# Side-chain recognition between a minibinder and a cyanobacterial ferredoxin

The target is a ferredoxin from the Cyanophyceae, or possibly one domain of it. Ferredoxins are iron-sulfur proteins that carry electrons.

Target sequence: MSEVSRLQETVNNLALQKIQRHIFLCADQTKPKCCSHEAGVESWNYLKRRLSELKLDQPNSDPSCLVFRTKANCLRVCCSGPILLIYPEGVWYQKATPEVIERIIQEHLLNNCLVEEYLFLHRCLPNSELQTDQVP

Starting minibinder, 93 residues: QSLAALLRERADGEEGRRIFRLALREIEALARESEDEEERREAERLLRQARSIPPEFSPPAIFLRGLAARLRRGGSRFMRRFERRMRRALRRS

In silico complex, binder last:
Amino acid sequence: MSEVSRLQETVNNLALQKIQRHIFLCADQTKPKCCSHEAGVESWNYLKRRLSELKLDQPNSDPSCLVFRTKANCLRVCCSGPILLIYPEGVWYQKATPEVIERIIQEHLLNNCLVEEYLFLHRCLPNSELQTDQVP
Amino acid sequence: QSLAALLRERADGEEGRRIFRLALREIEALARESEDEEERREAERLLRQARSIPPEFSPPAIFLRGLAARLRRGGSRFMRRFERRMRRALRRS
């Protein structure tokens, strides 16, 4: 009998423990406050396609580059969209059109350089020490 | 002046297009000439990245800024060889 959960299999298949960056993009909004619905969908489709083409979203590629992406209905910033957020750096980009996304990929994702023209907030979240009931 | 700063400063316009073509030529030469498989793979990867940038987004400027960032990050053996070749090529042109 297998005790391996569907969750553990998913964690392994997606290599969730090895993600280096996680991108959140405000797109496909129920209410398109930050940008039009069409602009959000266009930027999301571009991001998804380009990460795949460059193999940045593939667990079996270079694990030092693994980038996750999530389409967010709303990031609560209701202007100057599409809004693109990257953790763990805590970098917020405005006006994330496909051209801006390409610059973010080339400069930020591939080469660790901020695209300052479109940056409006850079805030690393503080660390927290979660307690565990671990036996030594 | 570092090559990274030069590429960033001259990335736009006709000068940027010229430098872009020169950079591609030198990367292609490294792809053909290197006996190290890792260097060949890195060169081919960069060539694919350059070709994949949509033409409407000004590929020379985007690519050169990315190269500048890559040079600043610090070098693989490939990037050090590319830098030497590129400096020589820029002096000749």

The site is mostly helical. One stretch of the target presents Y46, R49, R50, E53 and L54. Another runs from P98 through E99, E102, R103, Q106, E107 and L110 to N111, followed by loop residues N112 and C113. The binder faces these with helix 3, helix 4 and the loop between them.

All structures and binding outcomes here come from computation, not measurement. Each design makes its swaps in the running best, initially the starting sequence, and is compared with it.

## Design 1. Position 52

The swap is S to V at position 52, in binder helix 3, where serine hydrogen-bonds to target R50. Computed binding goes down sharply, and the swap is dropped. The model cannot place this binder reliably. Valine both removes the hydroxyl and adds a branch near the backbone, so either could be responsible.

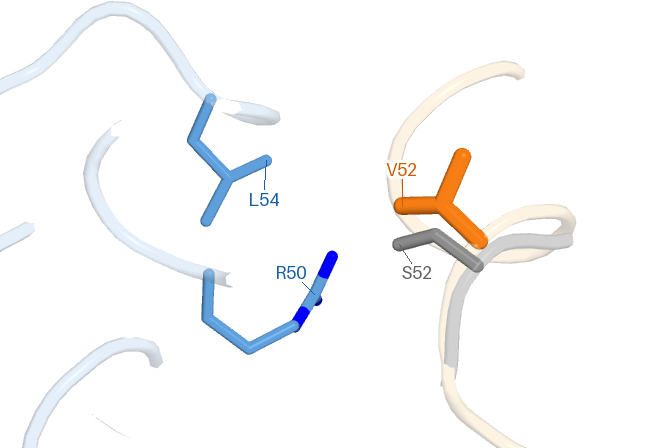
The S to V swap at position 52 near target R50 and L54, with the old side chain gray, the new one orange and target residues blue. Only one of the repeated predictions is pictured each time, with dashes for its possible hydrogen bonds; a bond that most other predictions lack is treated as absent in the text.

## Design 2. Positions 69 and 73

Helix 4 takes A to S at position 69 and R to G at position 73. The alanine rests against target N111 and C113, and the arginine hydrogen-bonds to the backbone of target L110. The pair is predicted to be harmless but no improvement, so the running best stands. S69 keeps alanine's neighbors, while G73 has no lasting contact. The arginine's bond may be dispensable, although small shifts around binder Q49, S52 and I53 could offset its loss.

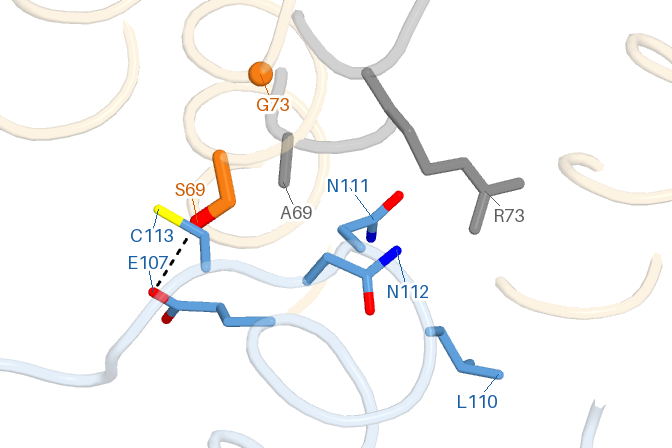
A to S at position 69 and R to G at position 73, with target E107, L110, N111, N112 and C113.

## Design 3. Position 69

A to K at position 69 replaces the methyl group lying against target N111 and C113. By the model, this design is less likely to bind, and it is set aside. No dependable placement emerges. A long, charged side chain may be hard to accommodate so close to the target.

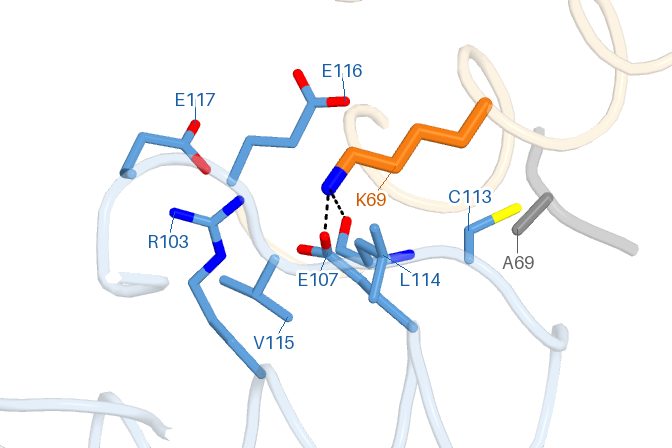
A to K at position 69, with target residues including R103, E107 and C113.

## Design 4. Position 52

S to Y at position 52 changes the hydrogen-bond partner of target R50. The swap is predicted to diminish binding greatly and is not kept. The arrangement of the complex becomes uncertain. Tyrosine retains a hydroxyl, but on a large ring that probably cannot fit where serine does.

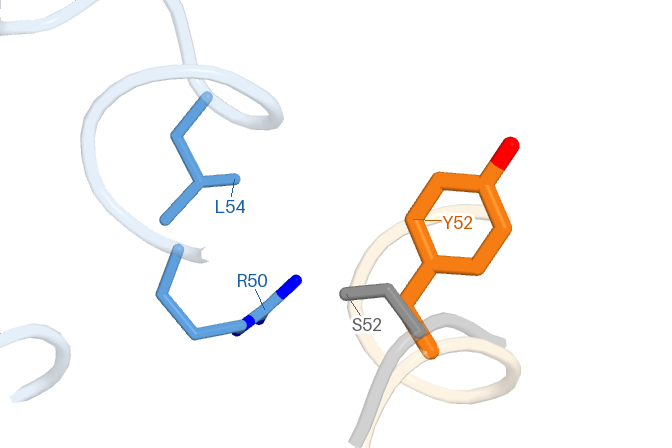
S to Y at position 52, beside target R50 and L54.

## Design 5. Positions 49 and 58

This design combines Q to Y at position 49, in helix 3, with S to D at position 58, in the loop. The glutamine touches target L54, and the serine has no regular partner. Computed binding goes up, making this the running best.

Y49 reaches both target L54 and L110, while D58 stays out of contact. Binder I53 now meets target Q106, and binder R70 hydrogen-bonds to target N111, though binder A69 loses N111 and R73 loses its bond to L110. A ring against leucines is a plausible benefit, but neither swap is isolated.

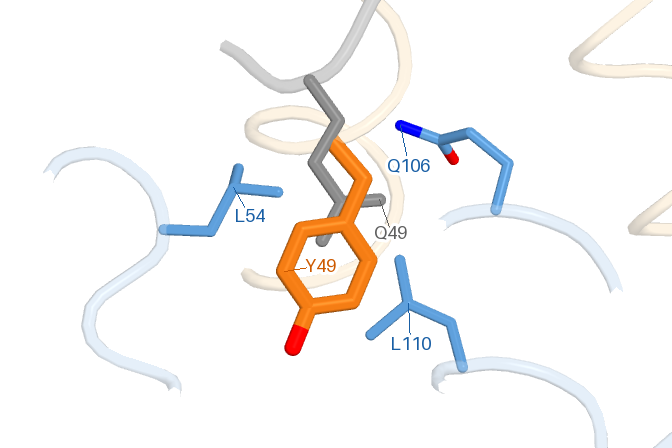
Q to Y at position 49, with target L54, Q106 and L110.

## Design 6. Position 65

The swap is R to D at position 65, in helix 4. The arginine lies against target R103, despite their shared charge, and forms a salt bridge with target E107. The change is predicted to be very harmful and is discarded. The model settles on no clear binding geometry. Aspartate might seem to complement R103, but it probably lacks the reach for arginine's packing and may be repelled by E107.

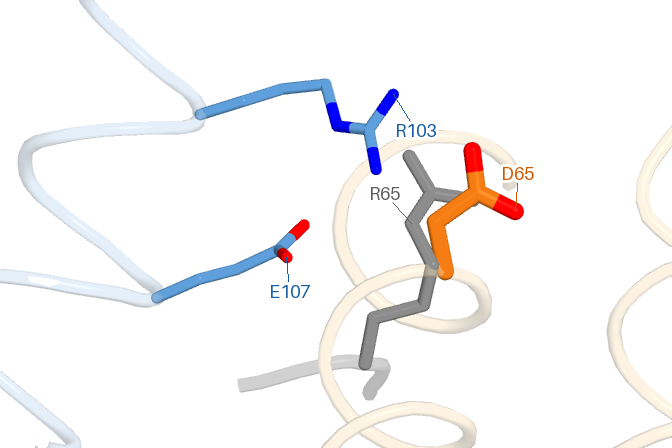
R to D at position 65, near target R103 and E107.

## Design 7. Position 49

Y to I at position 49 replaces the ring that contacts target L54 and L110. This is predicted to boost binding greatly, and the design becomes the running best. I49 only grazes target L54, Q106 and L110, yet binder A69 regains target N111 and binder R73 recovers its bond to the L110 backbone. The gain may therefore be indirect, with a more compact hydrophobic residue letting helix 4 seat better.

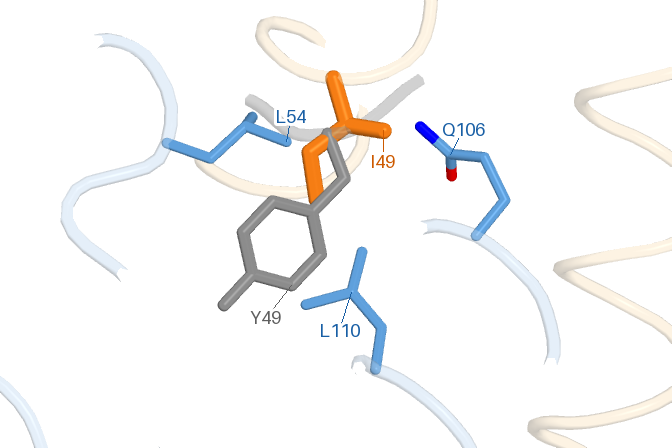
Y to I at position 49, with target L54, Q106 and L110.

## Design 8. Positions 53 and 66

The swaps are I to D at position 53, in the loop, and G to Q at position 66, in helix 4. The isoleucine brushes target R50, E102 and Q106, and the glycine's backbone hydrogen-bonds to target N111. The design is far less likely to bind, by the model, and neither swap is retained. There is no trustworthy pose to inspect. Aspartate could repel E102, or glutamine could crowd a close backbone approach, but the two effects cannot be separated.

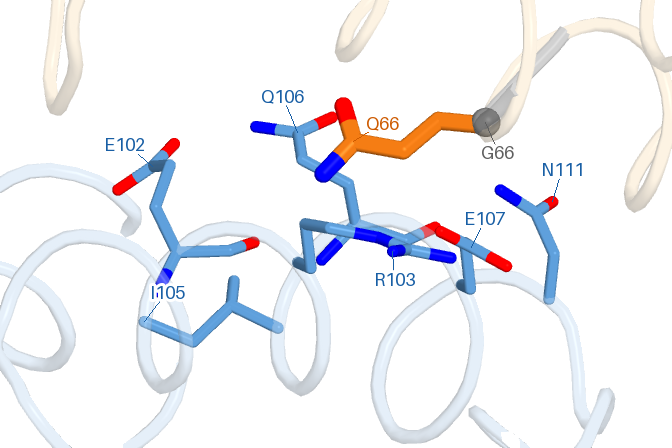
G to Q at position 66, laid onto the earlier design's pose, with target residues including Q106, E107 and N111.

## Design 9. Position 52

S to W at position 52 again replaces the serine bonded to target R50. Computed binding goes down steeply, leaving the running best unchanged. The tryptophan lies against target E53 instead. Binder I62 loses target Q106, and target E107 trades contact with binder R65 for A69. These distant changes suggest that the bulky ring displaces the binder.

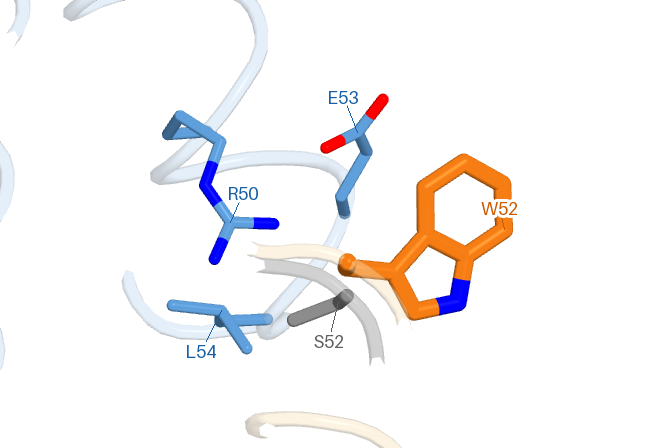
S to W at position 52, with target R50, E53 and L54.

## Design 10. Position 52

S to E at position 52 puts an acid in place of the hydroxyl that meets target R50. The swap is predicted to be harmful and is left behind. E52 does form a salt bridge with R50, and binder A69 picks up target E107. The new contacts do not explain the loss, but glutamate, like the earlier replacements, may be too large here.

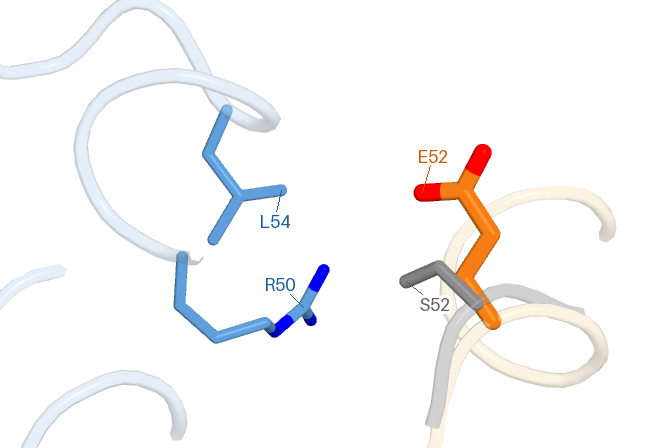
S to E at position 52, beside target R50 and L54.

## Design 11. Position 57

The loop takes F to V at position 57, where phenylalanine sits among target Y46, P98, E99 and E102. By the model, this design is more likely to bind, and it takes over as the running best. Valine keeps the same neighbors. Binder S52 adds a backbone hydrogen bond to target R50, binder P54 comes against R50 too, and binder E56 forms a salt bridge with target R49. The smaller hydrophobic group appears to let the loop draw closer.

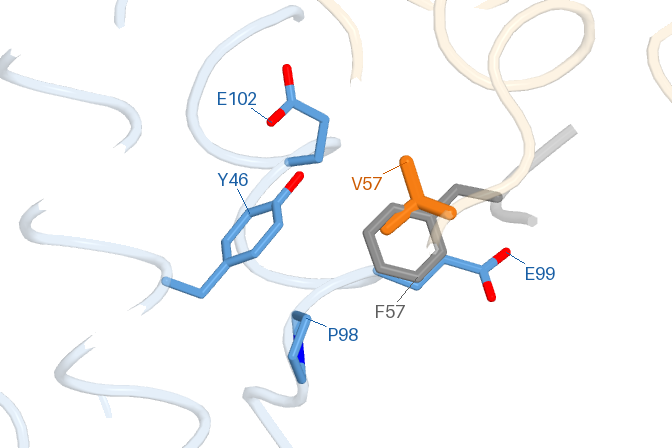
F to V at position 57, among target Y46, P98, E99 and E102.

## Design 12. Positions 65 and 70

Helix 4 takes R to N at position 65 and R to P at position 70. These arginines rest on target R103 and N111, respectively. Together the swaps are predicted to diminish binding severely, and both are dropped.

N65 scarcely reaches target R103 and E107. P70 still touches target N111, and binder R73 bonds to its backbone, but binder G66 and A69 lose their contacts with it. Binder D58 also approaches the like-charged target E99. Lost packing at 65 and a helix distorted by proline are both plausible causes.

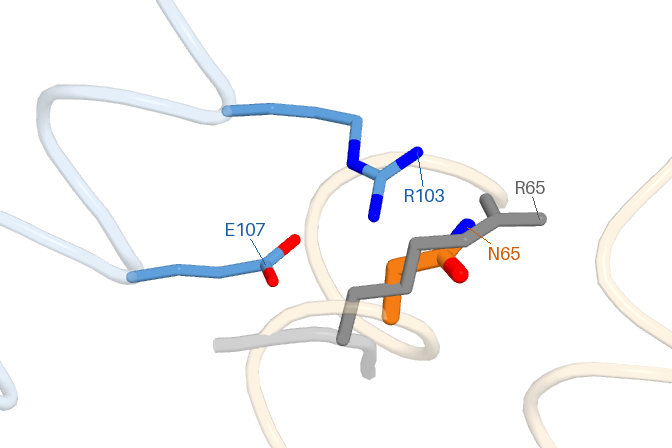
R to N at position 65, with target R103 and E107.

## Design 13. Position 69

A to I at position 69 enlarges a side chain now in contact with target E107, N111 and C113. Computed binding goes down, so alanine stays. Isoleucine keeps those neighbors, and binder R73 gains a bond to the N111 backbone. However, binder G66 loses its bond to N111, and binder R72 leaves C113. The extra bulk seems to wedge the helix away.

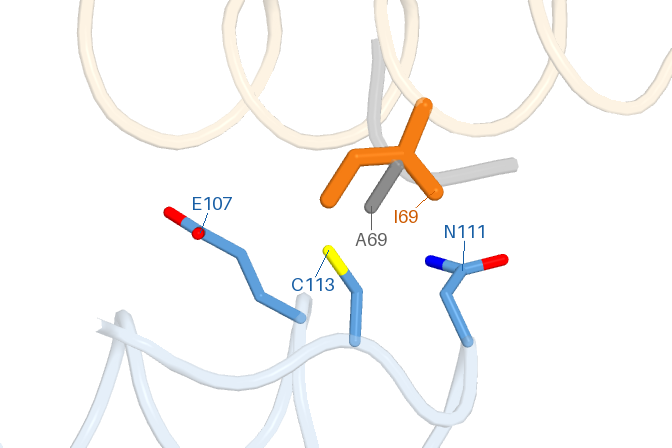
A to I at position 69, against target E107, N111 and C113.

## Design 14. Position 54

P to Q at position 54 replaces the loop proline that nestles against target Y46 and R50. The swap is predicted to be very harmful and is not carried forward. The binder's position is poorly defined. Proline probably supplies both a compact packing surface and a constraint on the loop's shape, which flexible glutamine cannot match.

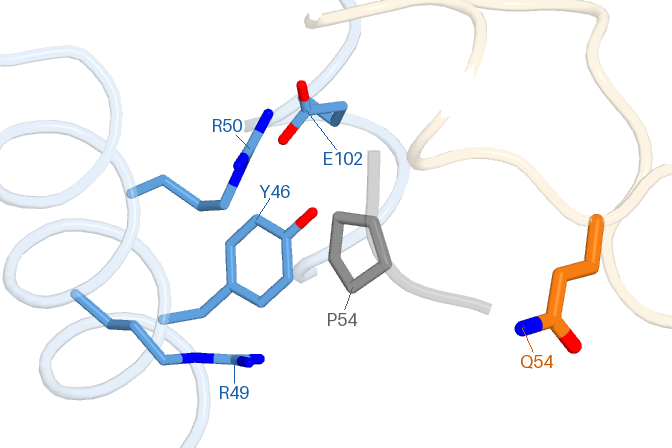
P to Q at position 54, laid onto the earlier design's pose, with target Y46, R49, R50 and E102.

## Design 15. Positions 65 and 69

R to A at position 65 accompanies A to L at position 69. The arginine contacts target R103, and the alanine contacts target E107, N111 and C113. The model finds this design much less likely to bind, and the running best holds. A65 merely skims E107. L69 keeps alanine's neighbors, but binder G66, R72 and R73 change contacts just as with isoleucine. Crowding at 69 and lost packing at 65 may both contribute.

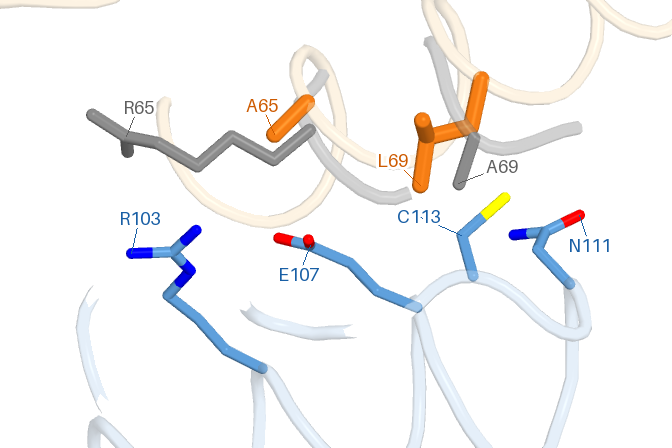
R to A at position 65 and A to L at position 69, with target R103, E107, N111 and C113.

## Design 16. Positions 56 and 62

The swaps are E to F at position 56, in the loop, and I to M at position 62, in helix 4. The glutamate touches target Y46 and pairs with target R49, while the isoleucine lies on target E102, R103 and Q106. The combination is predicted to diminish binding and is set aside. F56 contacts Y46 and P98 but cannot form the salt bridge, and M62 exchanges Q106 for E99. Either loss could matter.

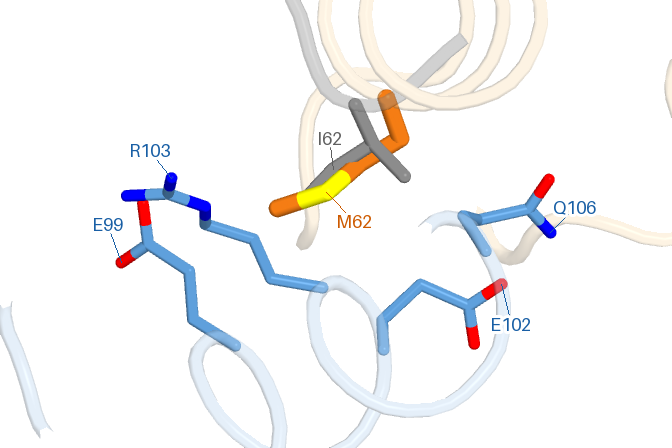
I to M at position 62, with target E99, E102, R103 and Q106.

## Design 17. Position 73

R to N at position 73 shortens a side chain that hydrogen-bonds to target N111 and the L110 backbone. Computed binding is about level, and the running best keeps its arginine. N73 makes only glancing contact with target N111 and N112. As design 2 suggests, the bonds at this edge of the interface seem to add little.

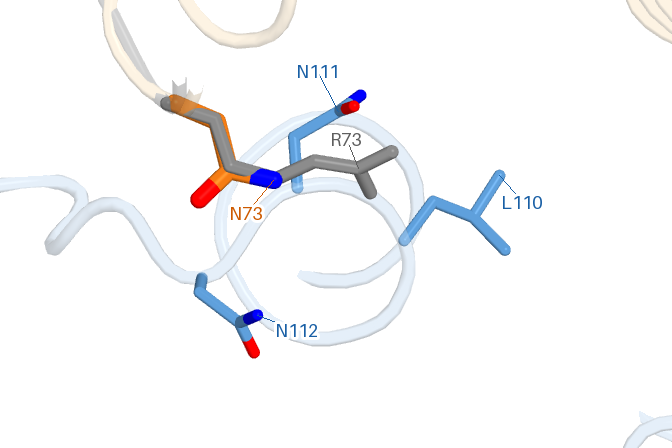
R to N at position 73, near target L110, N111 and N112.

## Design 18. Position 52

S to A at position 52 removes the hydroxyl from a serine that now bonds to target R50 through both side chain and backbone. The swap is predicted to be harmless, though without gain, so serine stays. A52 preserves the backbone bond, while binder G66 loses its bond to target N111. Since valine, tyrosine, tryptophan and glutamate all lower computed binding, small size appears to matter more than the hydroxyl.

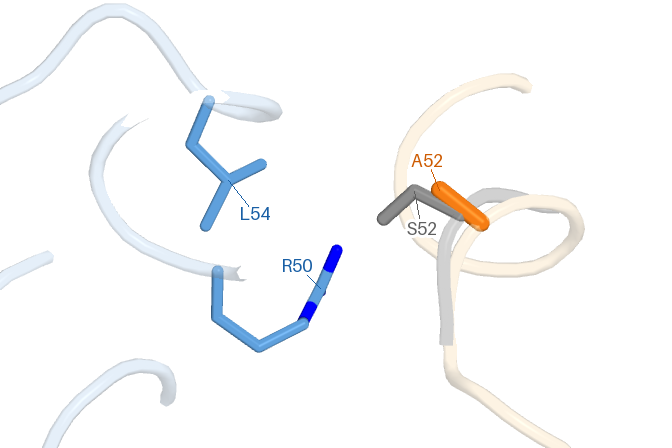
S to A at position 52, beside target R50 and L54.

## The best design

Design 11 is the best overall, with a confidently modelled interface and much better predicted binding than the start. Its net swaps are Q to I at position 49, F to V at position 57 and S to D at position 58, the last never tested alone.

Final sequence: QSLAALLRERADGEEGRRIFRLALREIEALARESEDEEERREAERLLRIARSIPPEVDPPAIFLRGLAARLRRGGSRFMRRFERRMRRALRRS

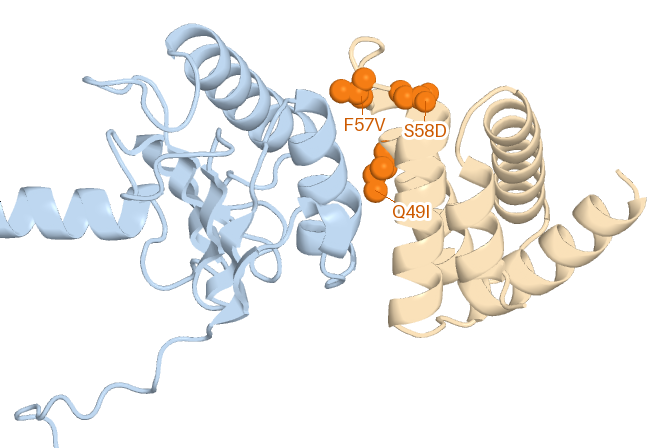
The whole final complex, with the target pale blue, the binder pale orange and side chains that differ from the start as orange spheres.

## What the target wants

The predictions favor a close fit made with compact side chains. Against the target's Y46 and R50 region, they favor serine or alanine at binder position 52, proline at 54 and valine over phenylalanine at 57. At binder position 49, isoleucine is preferred to tyrosine despite its lighter contact.

Along the target helix from E102 to N111, they favor arginine at binder position 65, even beside target R103, and a small residue such as alanine at 69. Binder I53, E56, I62, G66 and R70 also contribute contacts and are reasonable to keep, although each is changed only alongside another swap. Position 73 is tolerant.

The swaps to avoid, by these predictions, add bulk at 52 or 69, put an acid at 65 or give up the proline at 54. An extra salt bridge or larger hydrophobic group is no assurance of better computed binding, and the favored designs appear to be those that let the loop and helix 4 lie close to the target together.